# Side-chain swaps in a minibinder against a pyridoxamine 5'-phosphate oxidase family protein

The target was a bacterial pyridoxamine 5'-phosphate oxidase family protein.

Target sequence: MMNLENYFTETKGTGIIASANREGEVNTAIFSRPHIAADGTMVFIMGDNRTHANLQANPHASFLFMEAAPGYRGSRFYLTKIAEEENDELVRELCRRCKEVNNPDSMRKRYVVYFYINKQLPLIGTEE

Starting binder sequence: GDEDVELSESQKALLYALLYLAKRGNADVNYEGMDDPETIRIARIVQKAMETGNYDIEDQLEAQ

Predicted starting complex, target first:
């Protein structure tokens, strides 16, 4: 089995989270590489945005990760949100470029959001 | 800087798909935690398109 913590530490790429509200209206958002916690949960730093709002009503999400390397390599993950916290210290520990990249309005709330990984599939194909 | 990085053909394909979705109101950007220059450039392009209403960015990419 792939060690996801090492994978996301060592592998550059672009991530996309798909989420939906209670009515099933889908949104997609460009996200960072996640972090993998010691218990195996997938962790994102998330702003006060539509993805966060959708997950309040509907905990299911899909995460697509495309590696920066050529060849359309990567994975898809089916996720279920299981927890979140407002924790500025943890945000600062996880985020190395927050001041340079993040919205200049530093008063926006930021969440650390935890997901159970229901399933992982390759980016292209249907193999399990 | 991040704005100077080249995007691969697969990254351009993803960018065009995201622009399509953004034009329909179905895409957004979560900057929090980003550190990859290519992802940041893609995010900035998508956000700029949403702000200006101009989703025709092919010339900008080909000027490279």
């Amino acid at each position: 089995m792939m060690n996801l913590e090492n994978y996301f530490t060592e592998t550059k790429g672009t991530g996309i989270i798909a989420s939906a509200n209670r009515e099933g209206e889908v949104n997609t958002a460009i996200f960072s590489r996640p972090h993998i916690a010691a218990d195996g949960t997938m962790v994102f730093i998330m702003g006060d945005n539509r993805t966060h709002a959708n997950l309040q009503a509907n905990p299911h999400a899909s995460f697509l990760f495309m590696e920066a390397a050529p060849g359309y390599r990567g994975s898809r993950f089916y996720l279920t949100k299981i927890a979140e916290e407002e924790n500025d210290e943890l945000v600062r520990e996880l985020c190395r470029r927050c001041k340079e990249v993040n919205n200049p309005d530093s008063m926006r709330k930021r969440y650390v959001v935890y997901f159970y990984i229901n399933k992982q599939l390759p980016l292209i194909g249907t193999e399990e | 800087g991040d704005e100077d990085v080249e995007l691969s053909e697969s990254q351009k394909a993803l960018l065009y798909a995201l622009l399509y979705l953004a034009k329909r109101g179905n895409a957004d950007v979560n900057y929090e935690g980003m550190d990859d220059p290519e992802t940041i450039r893609i995010a900035r392009i998508v956000q700029k398109a949403m702000e200006t209403g101009n989703y025709d960015i092919e010339d900008q990419l080909e000027a490279q």

All structures and outcomes described here were computed rather than measured.

## 1. N30L and E38Y

With N30L and E38Y, the binder's predicted grip on the target loosened greatly. Binder Asn30 had hydrogen bonded to target Asn49 and to the backbone of Ile30, Ile45 and Gly47. Leucine lay against target Phe31 and Asn49 but made none of those bonds. Since binder Tyr38 only grazed the target, the lost polar network seemed the likelier cause. The starting sequence remained the working design.

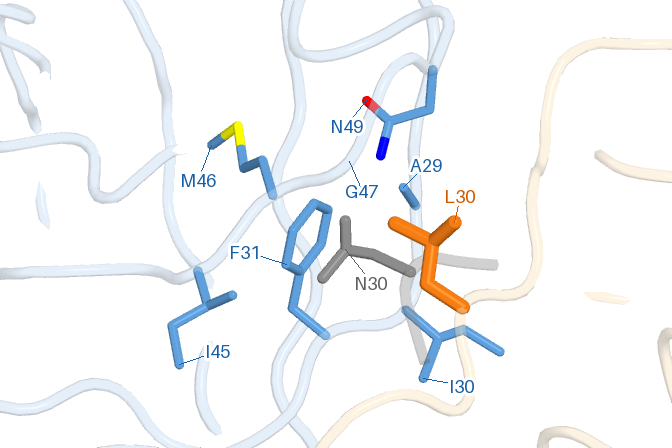
N30L, with the old side chain in gray, the new one in orange, and target residues including Phe31, Ile45, Gly47 and Asn49 in blue. Throughout, dashed lines are the polar contacts of just the one model drawn; the text follows the consensus of the predictions, so the two can differ.

## 2. E32S and V46I

Modelled binding for the E32S, V46I variant showed a large loss relative to the working design. Binder Glu32 had stretched from its loop across target Ile45, Gly47 and Arg110. Of these, the shorter serine reached only Ile45, though it found hydrogen bonds to target Asp105. In the binder's second helix, Ile46 lost valine's contact with target Ile30. Either loss of packing could have mattered.

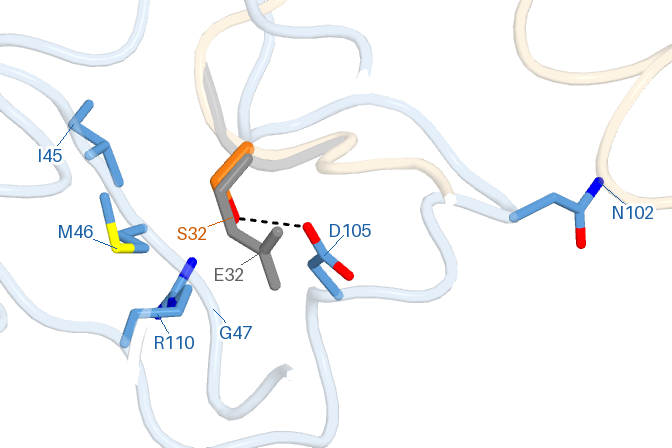
E32S beside target Ile45, Gly47, Asp105 and Arg110.

## 3. A27E, E32Q and A43I

The affinity of the A27E, E32Q, A43I variant was estimated to be far below that of the working design. Binder Ala27 had sat lightly against target Asn27 and Thr28, binder Ala43 had brushed target Ile30, and binder Glu32 had rested on target Ile45, Gly47 and Arg110. The variant could not be placed reliably on the target, so there were no new contacts to explain the loss.

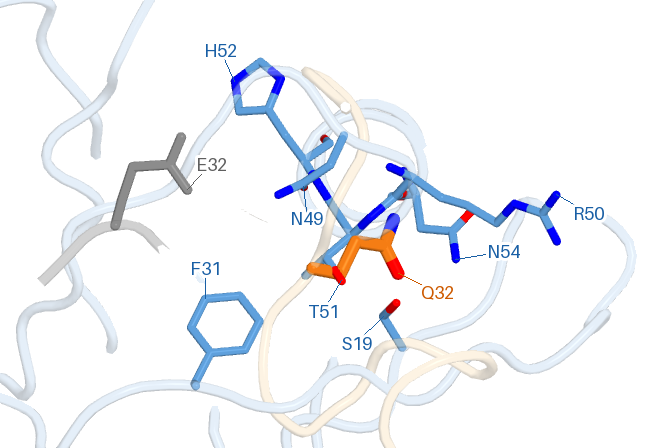
E32Q, with the variant laid onto the earlier design's pose and target Phe31, Asn49, Arg50 and Thr51 drawn.

## 4. D36E and I40T

The D36E, I40T variant was expected to bind much less tightly than the working design. Binder Glu36 kept aspartate's salt bridge to target Arg33 and added a hydrogen bond to the target's Gly13 backbone. In the second helix, binder Ile40 had packed against target Val101, whereas the smaller, more polar threonine only skimmed target Arg97. Losing that hydrophobic contact was a plausible cause, although the swaps were not separated.

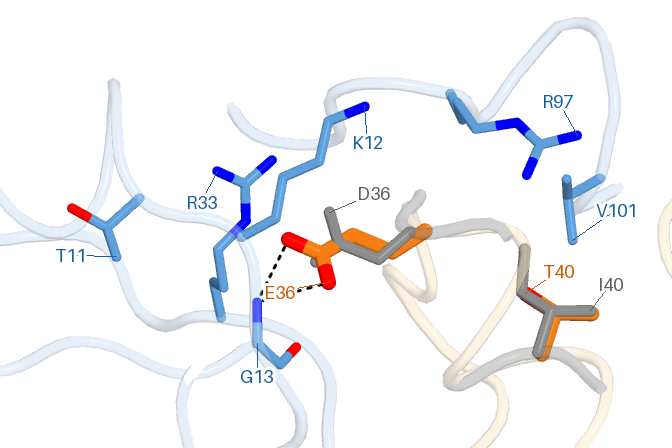
D36E and I40T with target Lys12, Gly13, Arg33, Arg97 and Val101.

## 5. E9M and G25Y

For E9M with G25Y, the predicted outcome was a loss of affinity. Binder position 9 hardly reached target Tyr72 with either side chain. Binder Tyr25 lost glycine's faint contact with target Asn27 and Arg50, and its neighbour Asn26 stopped hydrogen bonding to target Thr28. Glycine may have permitted a loop shape that tyrosine disfavored. New hydrogen bonds from binder Ser8 and Ser10 did not make up the difference.

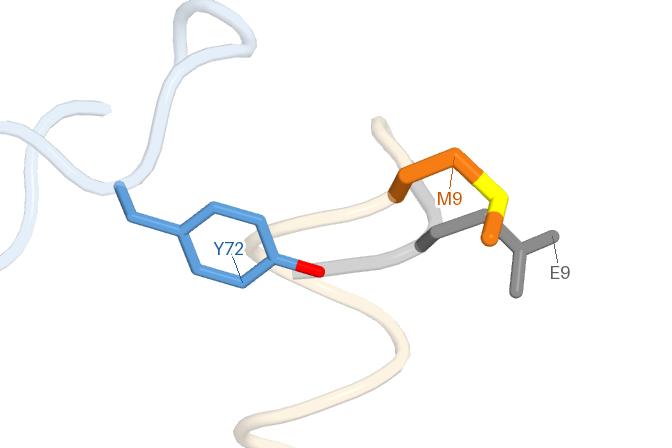
E9M next to target Tyr72.

## 6. Q11R and E32H

Given Q11R and E32H, the binder was predicted to bind far worse. Binder Arg11, in the first helix, stayed against target Met66 and added hydrogen bonds to target Thr14 and the backbone of Met66 and Glu67. However, binder Ser10 and Leu14 both came away from that methionine. Binder His32 kept contact with target Ile45 and Arg110 but lost Gly47 and Asn102. The added hydrogen bonds apparently could not pay for the disturbed packing.

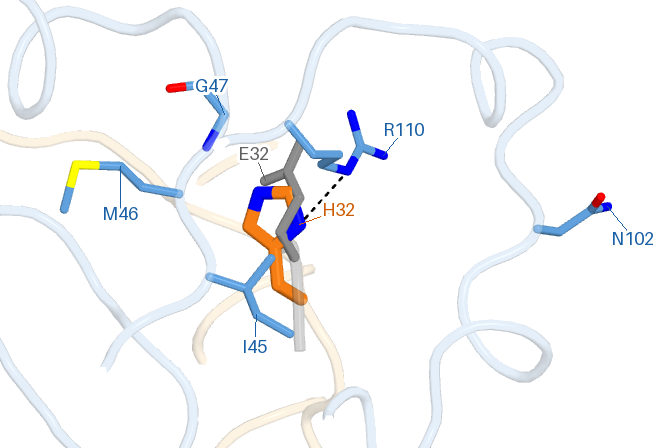
E32H among target Ile45, Gly47, Asn102 and Arg110.

## 7. E9I and N30W

The computed grip of the E9I, N30W variant loosened sharply. Binder position 9 remained marginal. Binder Trp30 spread over target Phe31, Met46, Gly47 and Arg108 and still bonded to the backbone of Ile30 and Ile45, but lacked asparagine's hydrogen bonds to Gly47 and Asn49. Binder Glu32 also left target Ile45 and Gly47, suggesting that the large ring crowded a site the two positions shared.

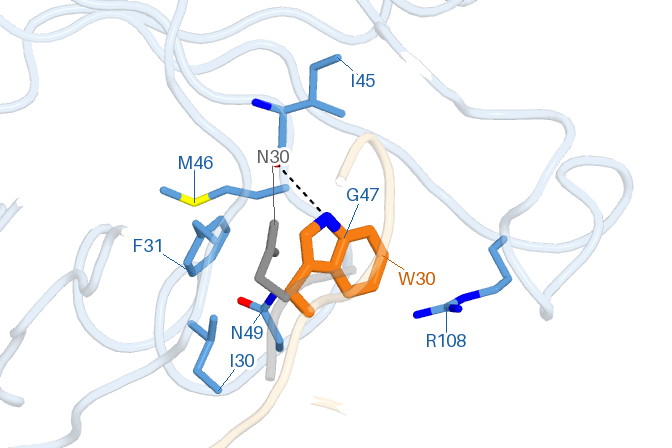
N30W with target Phe31, Ile45, Met46, Gly47, Asn49 and Arg108.

## 8. D28W and N30M

When binding was modelled for D28W with N30M, the result was a large loss against the working design. Binder Trp28 preserved the strand's backbone pairing with target Thr28 and Ile30 and gained contacts with target Asn27, Ala29 and Arg50. Binder Met30, however, could not reproduce the amide's hydrogen bonds to target Ile45, Gly47 and Asn49. That deficit probably outweighed any benefit from the extra packing.

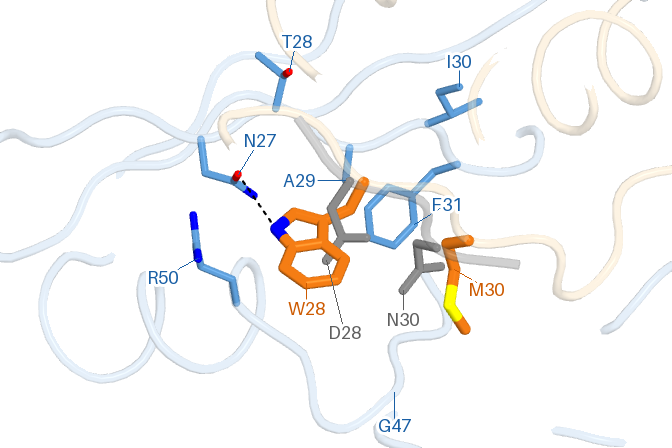
N30M and D28W near target Asn27, Ala29, Phe31, Gly47 and Arg50.

## 9. A27M and D35E

The estimated affinity of the A27M, D35E variant was higher than that of the working design. On the binder's strand, Ala27 had scarcely reached the target, while methionine laid its flexible, nonpolar chain along target Thr28, Ala29 and Ile30. In the binder's loop, Glu35 gave up aspartate's salt bridge to target Arg33 and hydrogen bond to Arg97, but packed against target Cys95 as well as Arg97. Broader packing at either position might have explained the gain. Both swaps entered the working design.

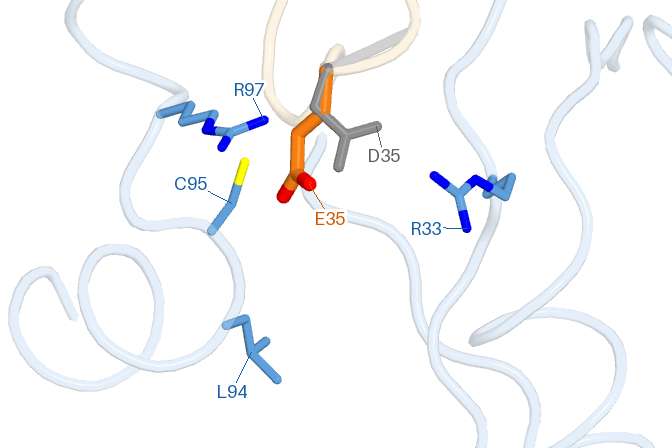
D35E beside target Arg33, Leu94, Cys95 and Arg97.

## 10. S8M, L21Q and G33L

The S8M, L21Q, G33L variant was expected to bind less tightly than the new working design. Binder Met8 lay along target Ala68, Ala69 and Pro70 but forfeited serine's hydrogen bond to the Ala68 backbone. Binder position 21 stayed peripheral. Binder Leu33 engaged target Ser32 and Ile45, which glycine had only brushed, while binder Met27 and Asn30 each lost some packing. Added bulk may have shifted the loop and strand.

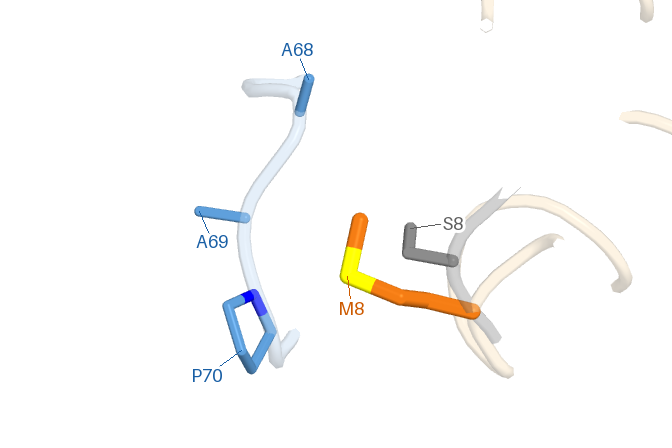
S8M alongside target Ala68, Ala69 and Pro70.

## 11. L21H and E38R

For L21H with E38R, the prediction was reduced affinity. Both binder positions made only glancing contacts before and after, 21 with target Thr28 and 38 around target Ala68. Elsewhere, the salt bridge to target Arg33 passed from binder Asp36 to Glu35, and binder Met27 slipped off target Ala29. The swapped residues' own contacts did not explain the result.

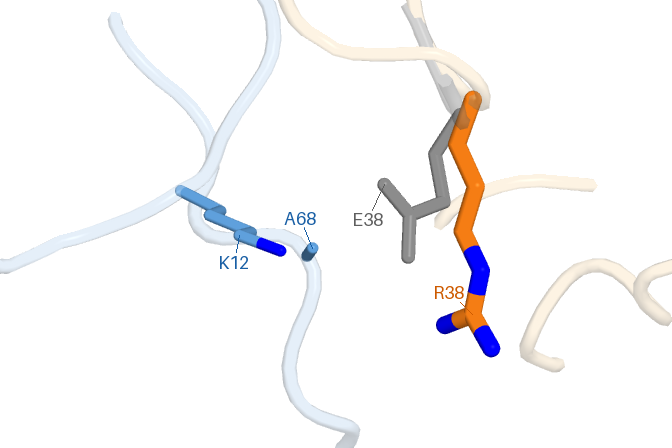
E38R near target Lys12 and Ala68.

## 12. L14F, D28E and E32W

Given L14F, D28E and E32W, the binder was predicted to bind about as well as before. Binder Phe14 extended leucine's packing to target Ile16 and Leu64. Binder Glu28 kept the strand pairing and added hydrogen bonds to target Asn27, Arg50 and Thr51. Binder Trp32 lost glutamate's salt bridge to target Arg108 and contact with Gly47, but still covered Ile45 and Arg110 and reached Val91, Cys98 and Asn102. Gains and losses may have cancelled, and the swaps were not kept.

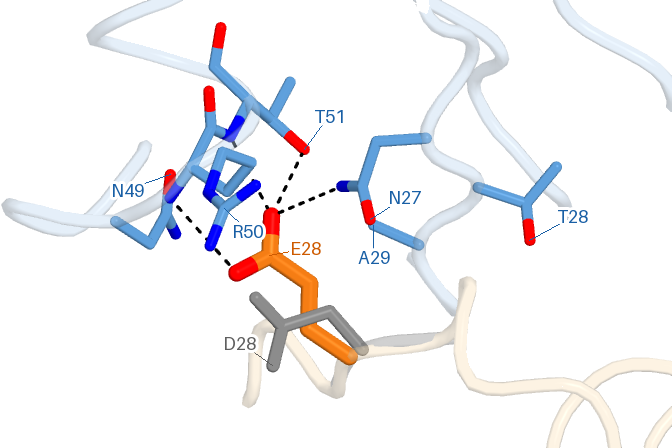
D28E with target Asn27, Ala29, Asn49, Arg50 and Thr51.

## 13. V29F and G33S

With V29F and G33S, the modelled grip became much looser. Binder Phe29 packed more fully against target Ile30 than valine had, and binder Ser33 formed new hydrogen bonds to target Ser32. Around them, however, binder Met27, Glu32 and Met34 lost target Ala29, Ile45 and Phe31, respectively. As in variant 10, replacing binder Gly33 coincided with unseated neighbours, so the loop may have relied on glycine's small size or flexibility.

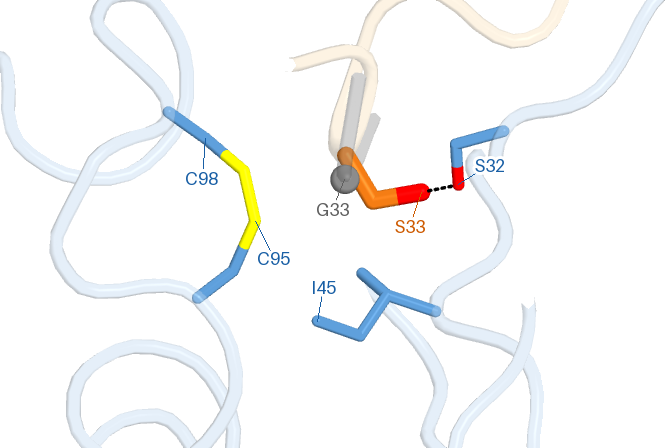
G33S among target Ser32, Ile45, Cys95 and Cys98.

## 14. L14F, N26Q and N30M

Computed binding for the L14F, N26Q, N30M variant fell far short of the working design. Binder Phe14 again reached target Ile16 and Leu64, and binder Gln26 retained the backbone bonds to target Thr28. Binder Met30 touched target Phe31 and Asn49 but lacked asparagine's side-chain hydrogen bonds. With the other two positions keeping their contacts, N30M was the leading suspect.

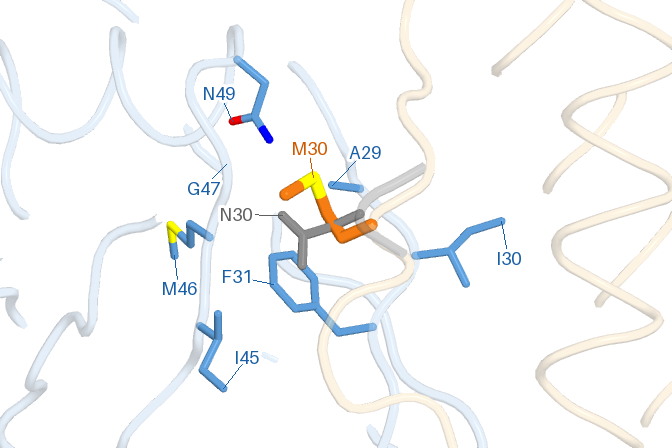
N30M beside target Phe31, Ile45, Gly47 and Asn49.

## 15. E9I, E32K and D36L

Affinity for the E9I, E32K, D36L variant was estimated to be far lower than that of the working design. No dependable bound arrangement emerged, leaving only the old contacts as a guide. Binder Glu9 had been peripheral, but binder Glu32 and Asp36 had formed salt bridges with target Arg108 and Arg33, respectively. Removing both acids and bringing a lysine toward the arginines plausibly spoiled the charge match.

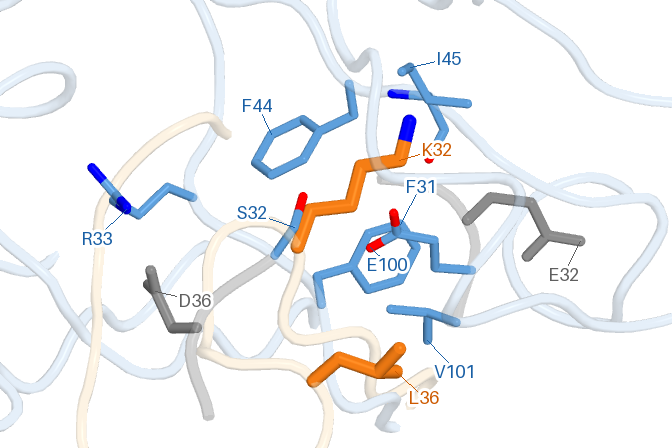
E32K and D36L, with the variant laid onto the earlier design's pose and target Phe31, Ser32, Arg33 and Ile45 drawn.

## 16. N26D, E32Q and G33L

The N26D, E32Q, G33L variant was expected to hold the target much less tightly. Binder Asp26 gained a salt bridge to target Arg50 but lost the backbone bonds to Thr28. Binder Gln32 left glutamate's site for target Asp105, and the backbone of binder Leu33 bonded to target Ser32. Binder Asp28 also lost its pairing with target Ile30. The strand seemed to have partly peeled away, though no single swap could be blamed.

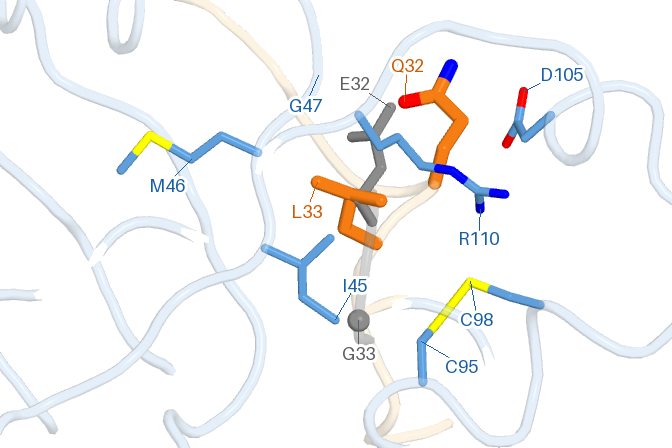
E32Q and G33L with target Ile45, Gly47, Cys98, Asp105 and Arg110.

## 17. M27Y and E32Q

For M27Y with E32Q, the predicted outcome was a large drop in affinity. Binder Tyr27 kept contact with target Ile30 and made a backbone hydrogen bond to target Asn27, but lost methionine's packing along Thr28 and Ala29. Binder Gln32 still lay on target Ile45, Gly47 and Arg110, yet its neutral amide could not form the salt bridge to Arg108. Both the rigid ring and the missing charge may have contributed.

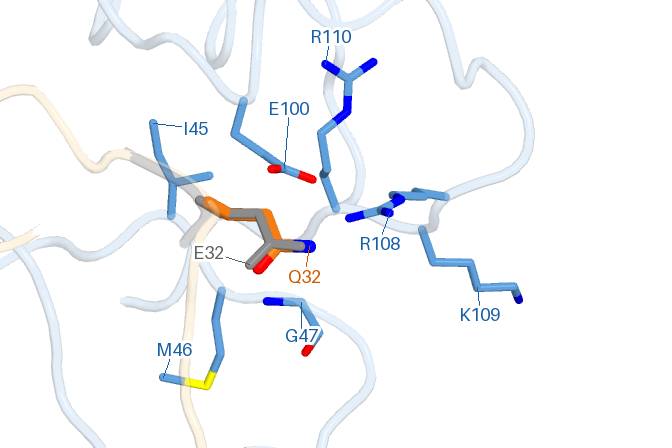
E32Q among target Ile45, Gly47, Arg108 and Arg110.

## 18. Y16K, N26K and M50K

Given Y16K, N26K and M50K, the binder was predicted to bind better. Binder Lys26 kept the backbone bonds to target Thr28 and added a hydrogen bond to the target's Val26 backbone. Nearby, binder Gly25 and Asp28 gained bonds to target Arg50 and Asn27, respectively. Binder positions 16 and 50, one in each helix, had no lasting target contact before or after. N26K offered the most direct explanation, but indirect effects of the other lysines could not be excluded. All three joined the working design.

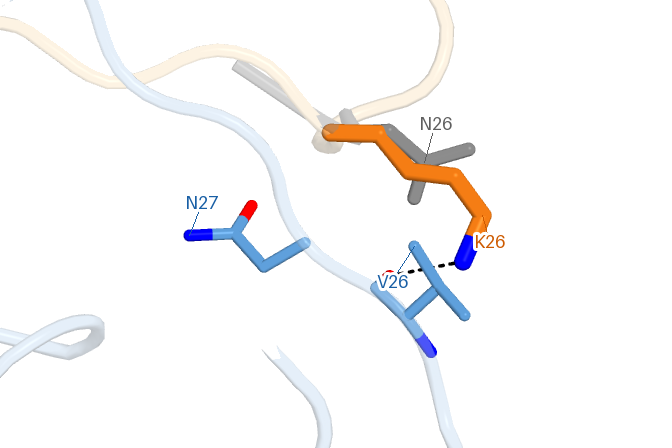
N26K next to target Val26 and Asn27.

## 19. N30H, E35Q and D36S

The predicted grip of the N30H, E35Q, D36S variant was far looser than that of the updated working design. Binder His30 kept the backbone pairing with target Ile30 but, although polar, lost the hydrogen bonds to target Ile45, Gly47 and Asn49. Binder Gln35 left target Cys95, Arg97 and Cys98 for a backbone bond to Ser32, and binder Ser36 lost the salt bridge to target Arg33. The damage was probably spread along the loop, and none of the swaps was kept.

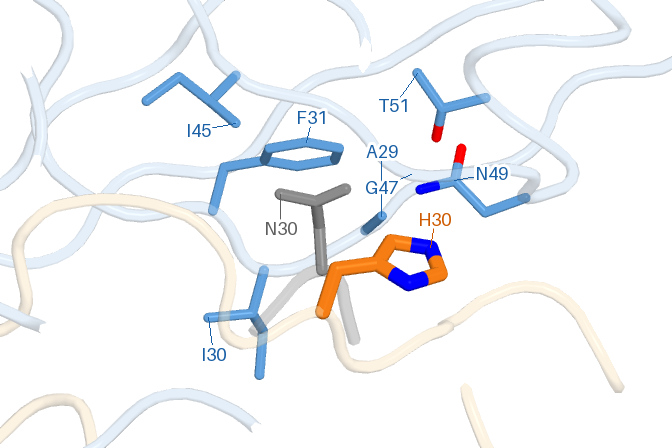
N30H with target Ala29, Ile30, Phe31, Ile45, Gly47 and Asn49.

## The resulting design

Variant 18 was the best design overall. It carried Y16K, N26K, A27M, D35E and M50K, and was predicted to bind far better than the starting binder.

Final binder sequence: GDEDVELSESQKALLKALLYLAKRGKMDVNYEGMEDPETIRIARIVQKAKETGNYDIEDQLEAQ

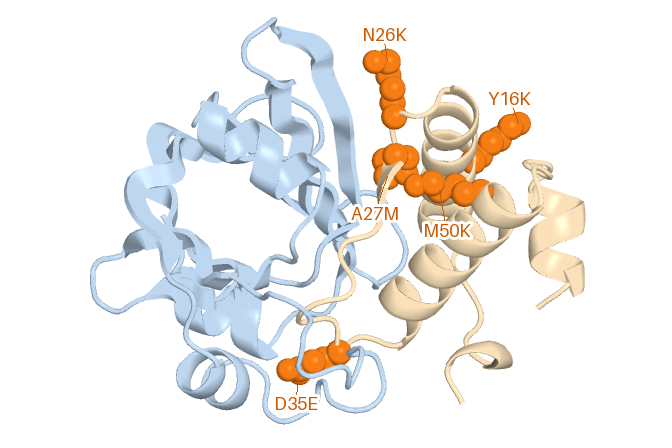
The whole final complex, with the target in pale blue, the binder in pale orange, and side chains that differ from the start as orange spheres.

## What this target wants from a binder

The predictions favored a binder whose backbone at positions 26, 28 and 30 paired with the target strand at Thr28 and Ile30. Lysine at binder position 26 and a flexible, nonpolar methionine at 27 suited this segment, although each arrived with other swaps. Binder position 30 appeared to need asparagine, whose compact amide linked target Ile45, Gly47 and Asn49. Every variant replacing it, always alongside other swaps, was predicted to bind far worse.

In the binder's following loop, the predictions favored acids: Glu32 by target Arg108 and Arg110, Glu35 against target Cys95, Arg97 and Cys98, and Asp36 at target Arg33. Tryptophan at 32 broke even in one combination, while variants with serine, glutamine, histidine or lysine there fared much worse.

Nonpolar packing surrounded this polar centre. Binder Leu14 covered target Thr14 and Met66, binder Leu18, Met34 and Val46 gathered around target Ile30, and binder Ile40 met target Val101. Binder Ser10, Gln11 and Thr39 added hydrogen bonds from the helices.

The predictions argued against replacing binder Gly25 or Gly33, stripping charge from the loop, or giving up the hydrophobic contact at binder position 40. They also tended to disfavor side chains that gained contacts of their own while their neighbours lost packing or backbone pairing.